Client: An arginine projects from a helix of my target, a transferase from Pseudomonadota, and several side chains of my 64-residue minibinder gather around it.

The target sequence is MTIYALKGVSPQLPPPGEYWVAPNATVIGNVSLAREASLWFGVSARADHEPIAIGEGSNVQENAVLHVDPGFPIQVGKHCTIGHNAILHGCTVDDGVIVGMGAIVMNGAHIGAGSIVAAGAVVTEGKAFPPHSLIVGAPAKVMRTLEPEAAARLTLAAVKYVANWKSMTQDLVALD

The starting binder is SEDSDYDFARMDRKVRQFYRQYRGDGDAMAFLRKLAREYDEARAAGDDEGAVSAANIMILAFQF

Structure prediction before any mutation:
Amino acid sequence: MTIYALKGVSPQLPPPGEYWVAPNATVIGNVSLAREASLWFGVSARADHEPIAIGEGSNVQENAVLHVDPGFPIQVGKHCTIGHNAILHGCTVDDGVIVGMGAIVMNGAHIGAGSIVAAGAVVTEGKAFPPHSLIVGAPAKVMRTLEPEAAARLTLAAVKYVANWKSMTQDLVALD
Amino acid sequence: SEDSDYDFARMDRKVRQFYRQYRGDGDAMAFLRKLAREYDEARAAGDDEGAVSAANIMILAFQF
């Protein structure tokens, strides 16, 4: 178990079986998970100054790092995908967003609903992007507006990961 | 452009893989065809940024 209280503050978790935290994910302090949220292998979520909230059905993939600063909580909405090795630092990610692998989203940034942060993008401090944006580059900018059809596909990606973590709870067997 | 090293041949193959994967899903195919057309048109126009934009959407919307 790699879930920790810090200075008397414990993570807030759904009933057993309604979320998943991989065996080697580290969860510290004021972290709240909603129903069907999942934290995958090697994830580090440390809420020592402000809260980290992960919305319903959202997934945080392998080796992603979530950390906060005073005045800069993390809020991840419903049905989001936070890609492998992404860094969320003190930012807000609205519903149905995909943050591509290796992207960095810095303090005070706000990613509007149904948006894509492309792989490897760097969203600099305080940047706010409207809903349905394709966000690309370092420093990141809106490359274009996404079609309505993209929202359904992004939500479906998160729904598939809910099925994936449920499979892990049934099929994963430690061999050591 | 700084995107001149983009591997368009690899992306062309991935588009064909998506066509095979989603051919039974009418809504997915309609969106995929629209994005693939945008990608092809941008390529033909020498608009590398536009081609990469369409490619990013296809990858992130259809690869998960």

Consultant: That is target Arg153, met by binder Tyr22, Asp25, Phe31, Ala61 and Phe62. Nearby, the binder's third helix lies across hydrophobic residues on the target's strands. All structures and outcomes here are computed predictions, not measurements.

Client: Does F31Q+F64V weaken or strengthen the binder's grip?

Consultant: It is predicted to weaken it. Binder Phe31, in helix 2, rests against target Glu147, Glu149, Ala150 and Arg153, while the terminal Phe64 meets target Thr81, Ile98, Ala157 and Tyr161. The mutant has no reliable placement. Losing aromatic surface may be the cost, but neither replacement can be singled out.

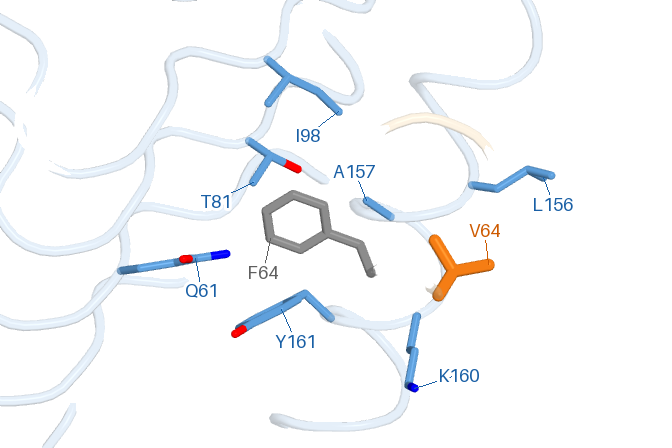
F64V near target Ile98, Ala157 and Tyr161, with the old side chain gray, the new one orange and target residues blue. Only one of the repeated predictions is pictured each time, with dashes for its possible hydrogen bonds; the text follows the consensus of the predictions, so the two can differ.

Client: Does A61L leave binding better or worse than the baseline, our best design so far?

Consultant: Worse, in the prediction. Binder Ala61, in helix 3, touches target Arg153 and hydrogen-bonds to it through the backbone. With leucine, no convincing complex forms, perhaps because this arrangement lacks room for it.

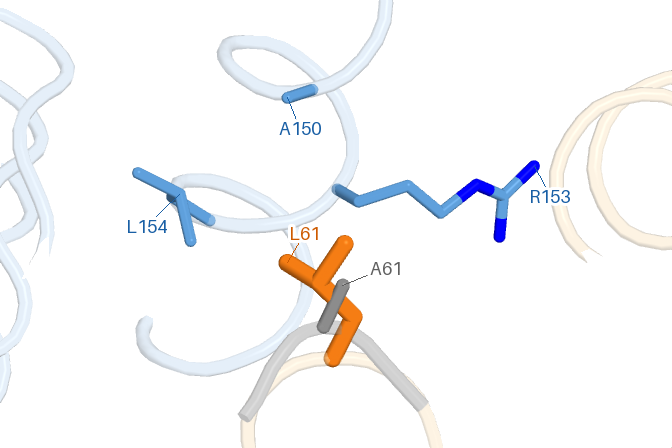
A61L beside target Ala150, Arg153 and Leu154.

Client: Give a verdict on L35W: tighter, looser or the same?

Consultant: Looser, as modelled. Binder Leu35, in helix 2, has no lasting target contact, and the tryptophan mutant cannot be placed with confidence. The large ring may disturb its surroundings, though the contacts do not show why.

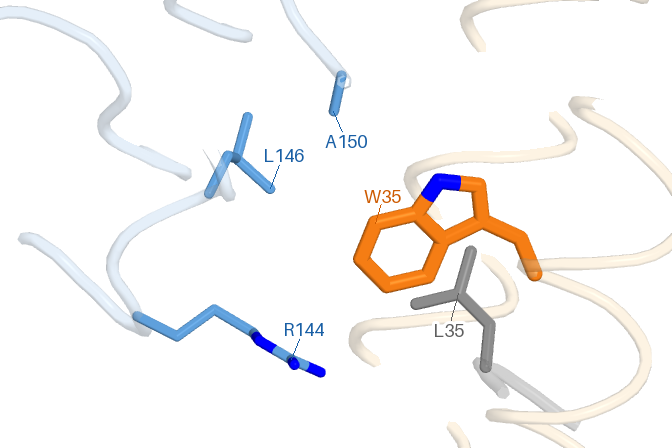
L35W near target Arg144, Leu146 and Ala150.

Client: Does L35Y weaken or strengthen the grip?

Consultant: Neither; the predicted grip is essentially unchanged. Binder Tyr35 hydrogen-bonds to target Glu149 and rests on Ala150, and binder Lys34 gains a salt bridge to that glutamate. Losses elsewhere, including binder Tyr22's hydrogen bond to target Arg153, may offset the gains. The start remains the baseline.

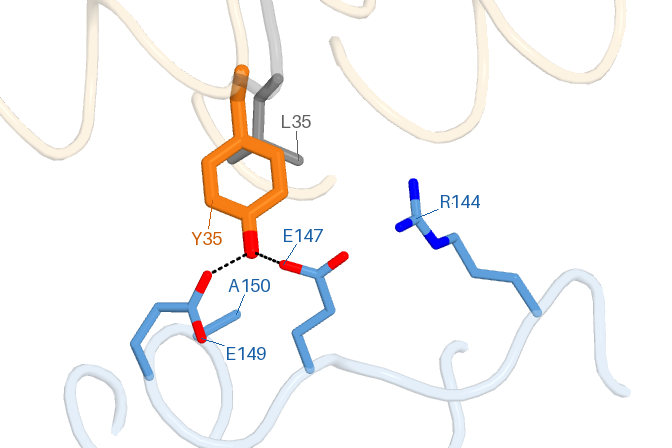
L35Y near target Glu147, Glu149 and Ala150.

Client: Tell me whether L60A binds better or worse.

Consultant: Far better by prediction, and it becomes the baseline. Binder Leu60, in helix 3, presses on target Ile98 and Ile116, whereas alanine touches only Ile116. Leucine may have propped the helix away from these strands, with a methyl group letting it settle.

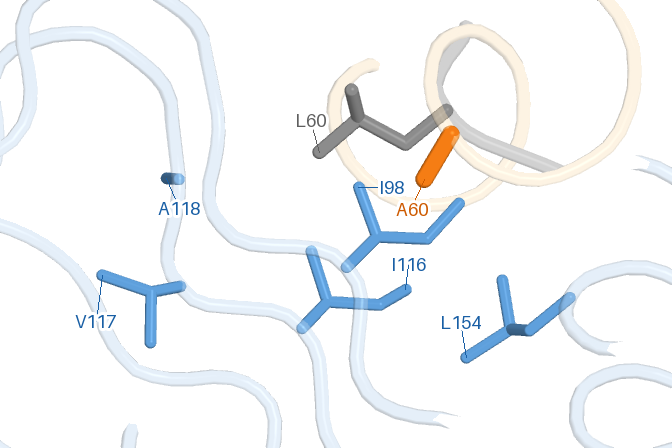
L60A facing target Ile98, Ile116 and Ala118.

Client: Is I57F tighter, looser or the same?

Consultant: Far looser, as computed. Binder Ile57, in helix 3, fits against target Leu134, Arg144 and Leu146. Phenylalanine leaves the docking uncertain, suggesting that this spot selects for shape as well as hydrophobicity.

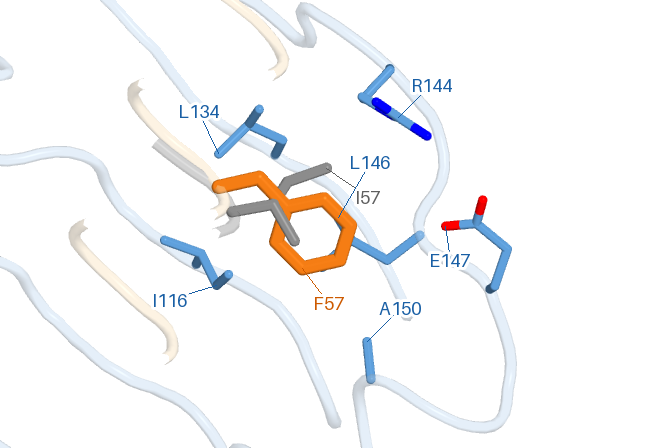
I57F among target Leu134, Arg144 and Leu146.

Client: Does K34N+F64S weaken or strengthen the hold?

Consultant: It weakens the predicted hold. Binder Lys34's salt bridge to target Glu147 disappears, and Ser64 only grazes the target where phenylalanine covered its Thr81, Ala157 and Tyr161. Binder Ala61 also loses target Arg153. Either replacement could be responsible.

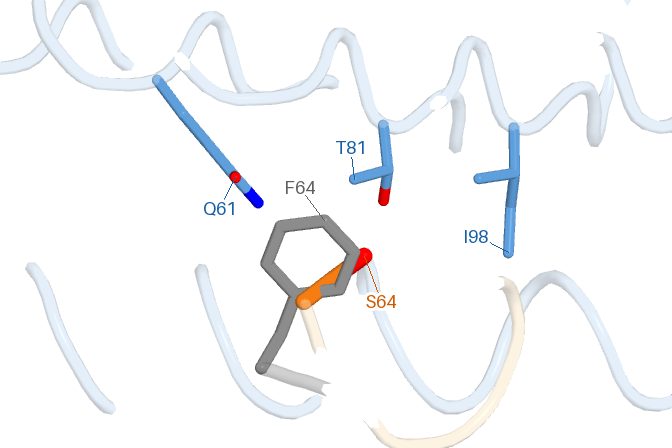
F64S near target Gln61, Thr81 and Ile98, with the old binder laid onto the new pose.

Client: Is S53M+I57L better or worse than the baseline?

Consultant: Binding is expected to be far worse. In the baseline, binder Ser53 in helix 3 touches target Met143 and hydrogen-bonds to Arg144. Methionine lacks that hydroxyl, and leucine branches differently from binder Ile57. The mutant finds no dependable pose, and the two effects cannot be separated.

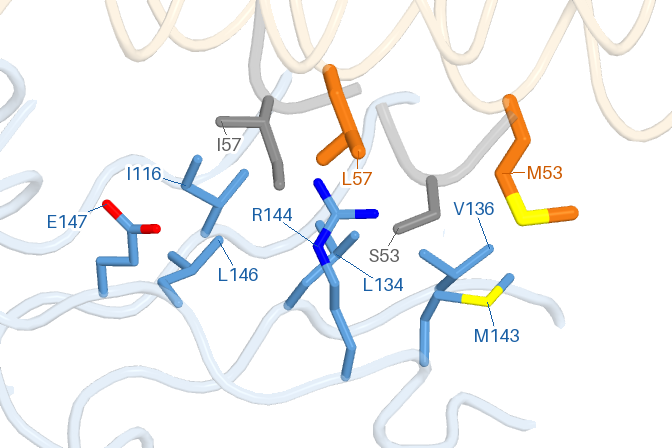
S53M+I57L near target Leu134, Met143, Arg144 and Leu146.

Client: What is the verdict on Y22D+F62Y?

Consultant: Far looser, in the prediction. Binder Tyr22, in helix 1, hydrogen-bonds to target Arg153, and binder Phe62, in helix 3, lies against it. Aspartate may be too short to reach, or the added hydroxyl may fit poorly; the mutant's placement is too uncertain to tell.

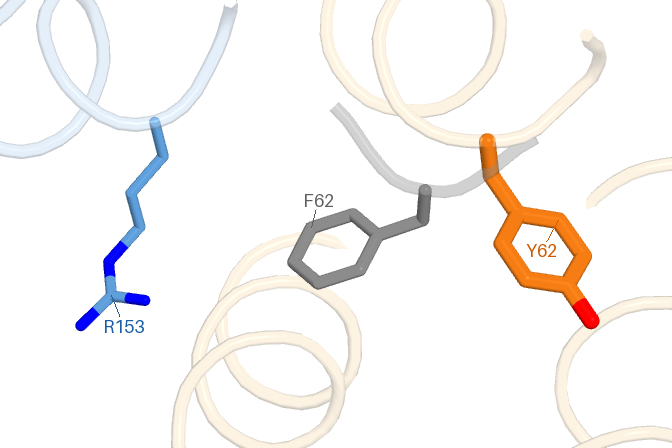
F62Y beside target Arg153.

Client: Does K34V weaken or strengthen the grip?

Consultant: It greatly weakens the modelled grip. Valine cannot replace the salt bridge from helix 2 to target Glu147, and binder Ala61 again parts from target Arg153. This lone replacement suggests that lysine's reach and charge help position the wider interface.

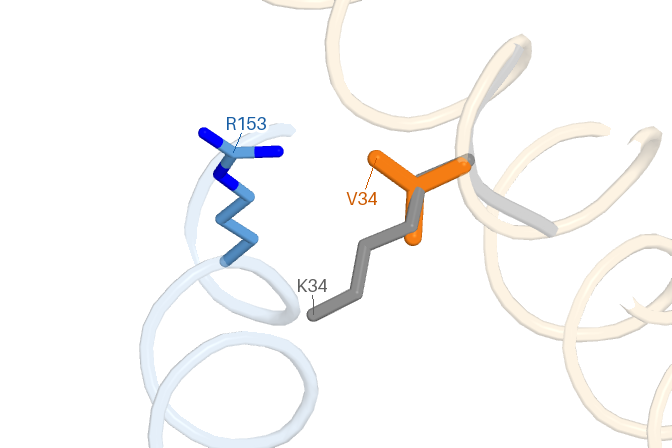
K34V and target Arg153, with the old binder laid onto the new pose.

Client: Does Q17R+N56A leave binding better or worse?

Consultant: Worse, as predicted. Binder position 17, in helix 1, makes no stable target contact either way, and Ala56 in helix 3 touches target Leu134 as Asn56 does. The contacts do not explain the loss.

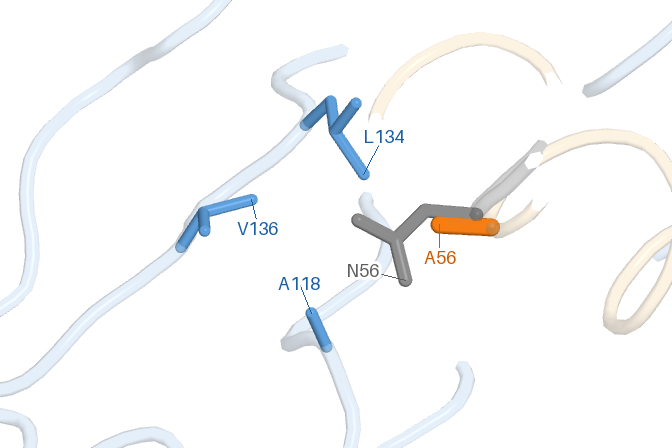
N56A near target Ala118, Leu134 and Val136.

Client: Give a verdict on I57K: tighter, looser or the same?

Consultant: Far looser by prediction, with no trustworthy pose. Lysine would put a positive charge where isoleucine meets target Leu134, Leu146 and the already positive Arg144, probably an unfavorable setting.

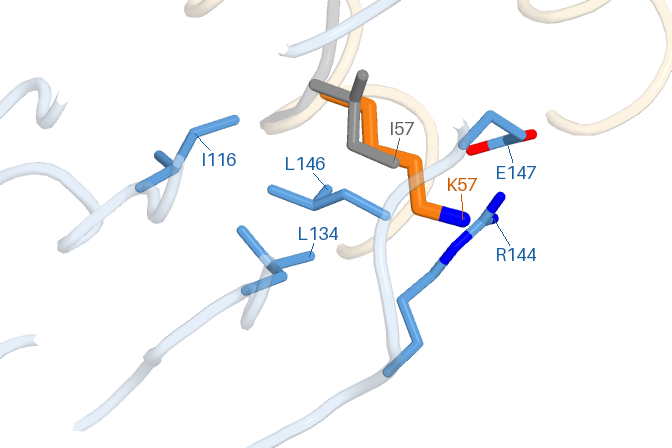
I57K near target Leu134, Arg144 and Leu146, with the mutant laid onto the earlier design's pose.

Client: On the baseline carrying L60A, does A61L weaken or strengthen the grip?

Consultant: It strengthens the predicted grip and is carried forward. Binder Leu61 lacks alanine's backbone hydrogen bond but lies against target Arg153 and Leu154. Binder Asp27 gains a salt bridge to that arginine as Phe62 leaves it. Since the same replacement hurts the starting design, trimming position 60 plausibly makes room for it.

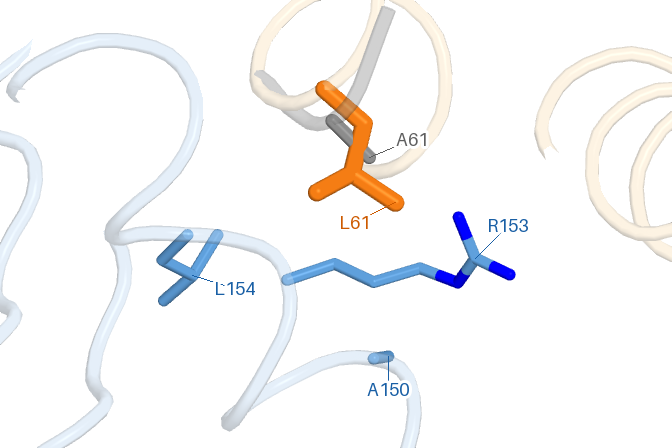
A61L beside target Ala150, Arg153 and Leu154.

Client: Tell me whether F31Y+N56S binds better or worse.

Consultant: Far worse, as computed. Binder Tyr31 keeps phenylalanine's partners, but Ser56 only brushes target Leu134 and its neighbors. The salt bridges from binder Asp27 to target Arg153 and binder Glu38 to target Arg144 vanish, as does binder Phe64's backbone hydrogen bond to target Lys160. Either replacement may have shifted the binder.

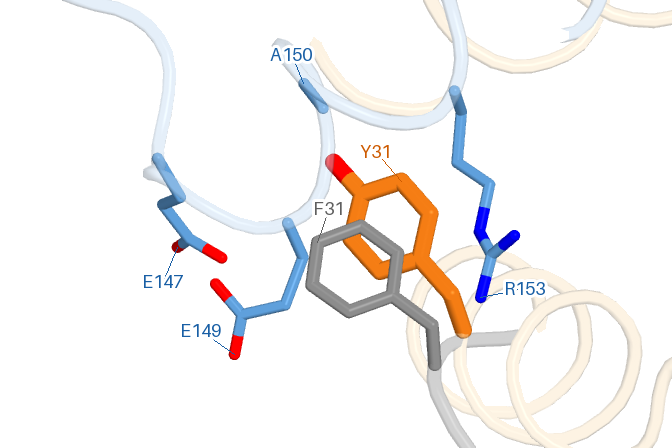
F31Y near target Glu149, Ala150 and Arg153.

Client: Is D3Y tighter, looser or the same?

Consultant: About the same in the prediction, so the baseline stands. Binder Asp3, in the opening loop, has no persistent target contact, and tyrosine merely skims target Met143, probably too lightly to matter.

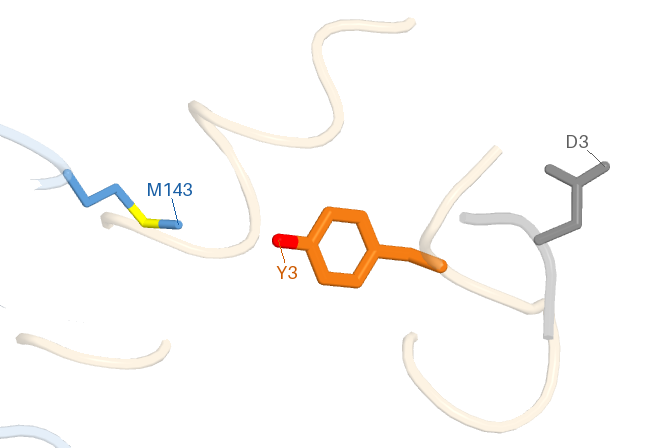
D3Y near target Met143.

Client: Does A30R+L35Y weaken or strengthen the hold?

Consultant: It strengthens the modelled hold, and both replacements join the baseline. Two helix 2 positions without steady partners now engage: Arg30 forms a salt bridge with target Glu149, and Tyr35 rests on target Ala150. Binder Phe31 gives up that alanine and Ile57 leaves target Leu134, while binder Glu38 no longer sits near the like charge of target Glu147. The credit belongs to the pair.

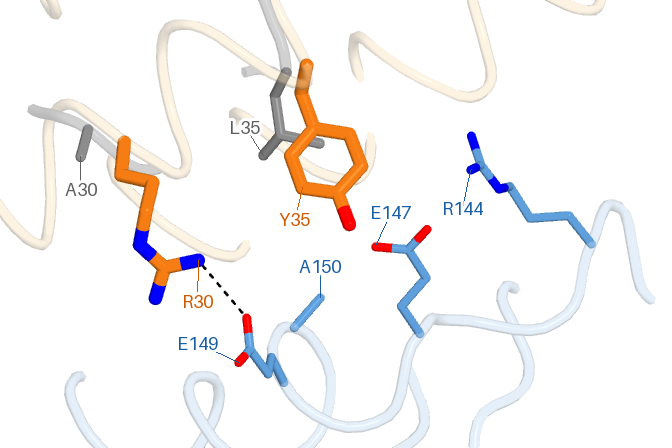
A30R+L35Y near target Glu147, Glu149 and Ala150.

Client: Is A54W better or worse than that baseline?

Consultant: Predicted binding is far worse. Binder Ala54, in helix 3, scarcely reaches target Arg144. Tryptophan presses against it, and the arginine's salt bridge with binder Glu38 is lost. The ring apparently displaces a more valuable interaction.

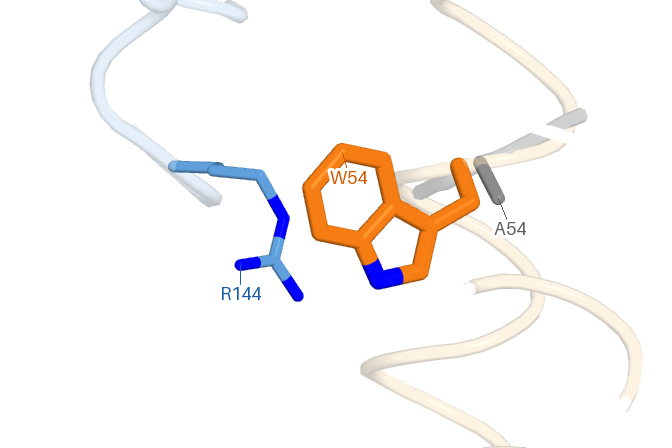
A54W beside target Arg144.

Client: What is the verdict on R30A+V52I?

Consultant: About the same, as modelled, so neither is kept. The salt bridge from binder Arg30 to target Glu149 goes, while Ile52 in helix 3 sits against target Met143, which valine only grazes. The effects may cancel, or both may be small.

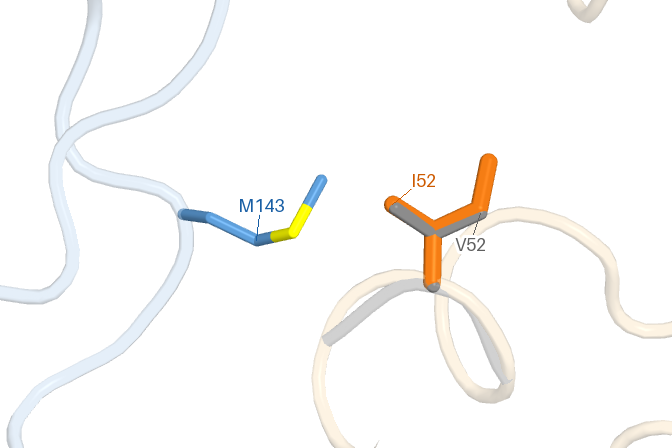
V52I beside target Met143.

Client: Which design ranks best overall?

Consultant: The one carrying A30R+L35Y+L60A+A61L, predicted to bind far better than the start, with a confidently modelled interface.

Its sequence is SEDSDYDFARMDRKVRQFYRQYRGDGDAMRFLRKYAREYDEARAAGDDEGAVSAANIMIALFQF

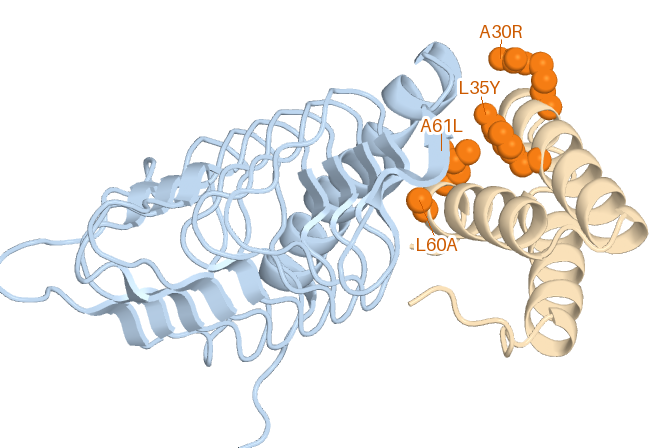
The whole final complex, with the target pale blue, the binder pale orange and the side chains that differ from the start as orange spheres.

Client: What does this target want from a binder?

Consultant: The predictions favor a closely fitted helix 3: a small alanine at 60 over target Ile116, isoleucine at 57 against target Arg144 and Leu146, and, once 60 is small, leucine at 61 against target Arg153. Around it they favor complementary charges, with binder Asp27, Lys34 and Glu38 meeting target Arg153, Glu147 and Arg144 respectively. Binder Arg30 and Tyr35 help together, though neither is shown to be essential.

They also favor keeping the binder's aromatic Phe31 and Phe64, its polar Ser53 and Asn56, and its Tyr22 and Phe62, although that evidence comes only from paired replacements. They disfavor phenylalanine or lysine at 57, leucine at 60, tryptophan at 35 or 54, and a short uncharged side chain at 34.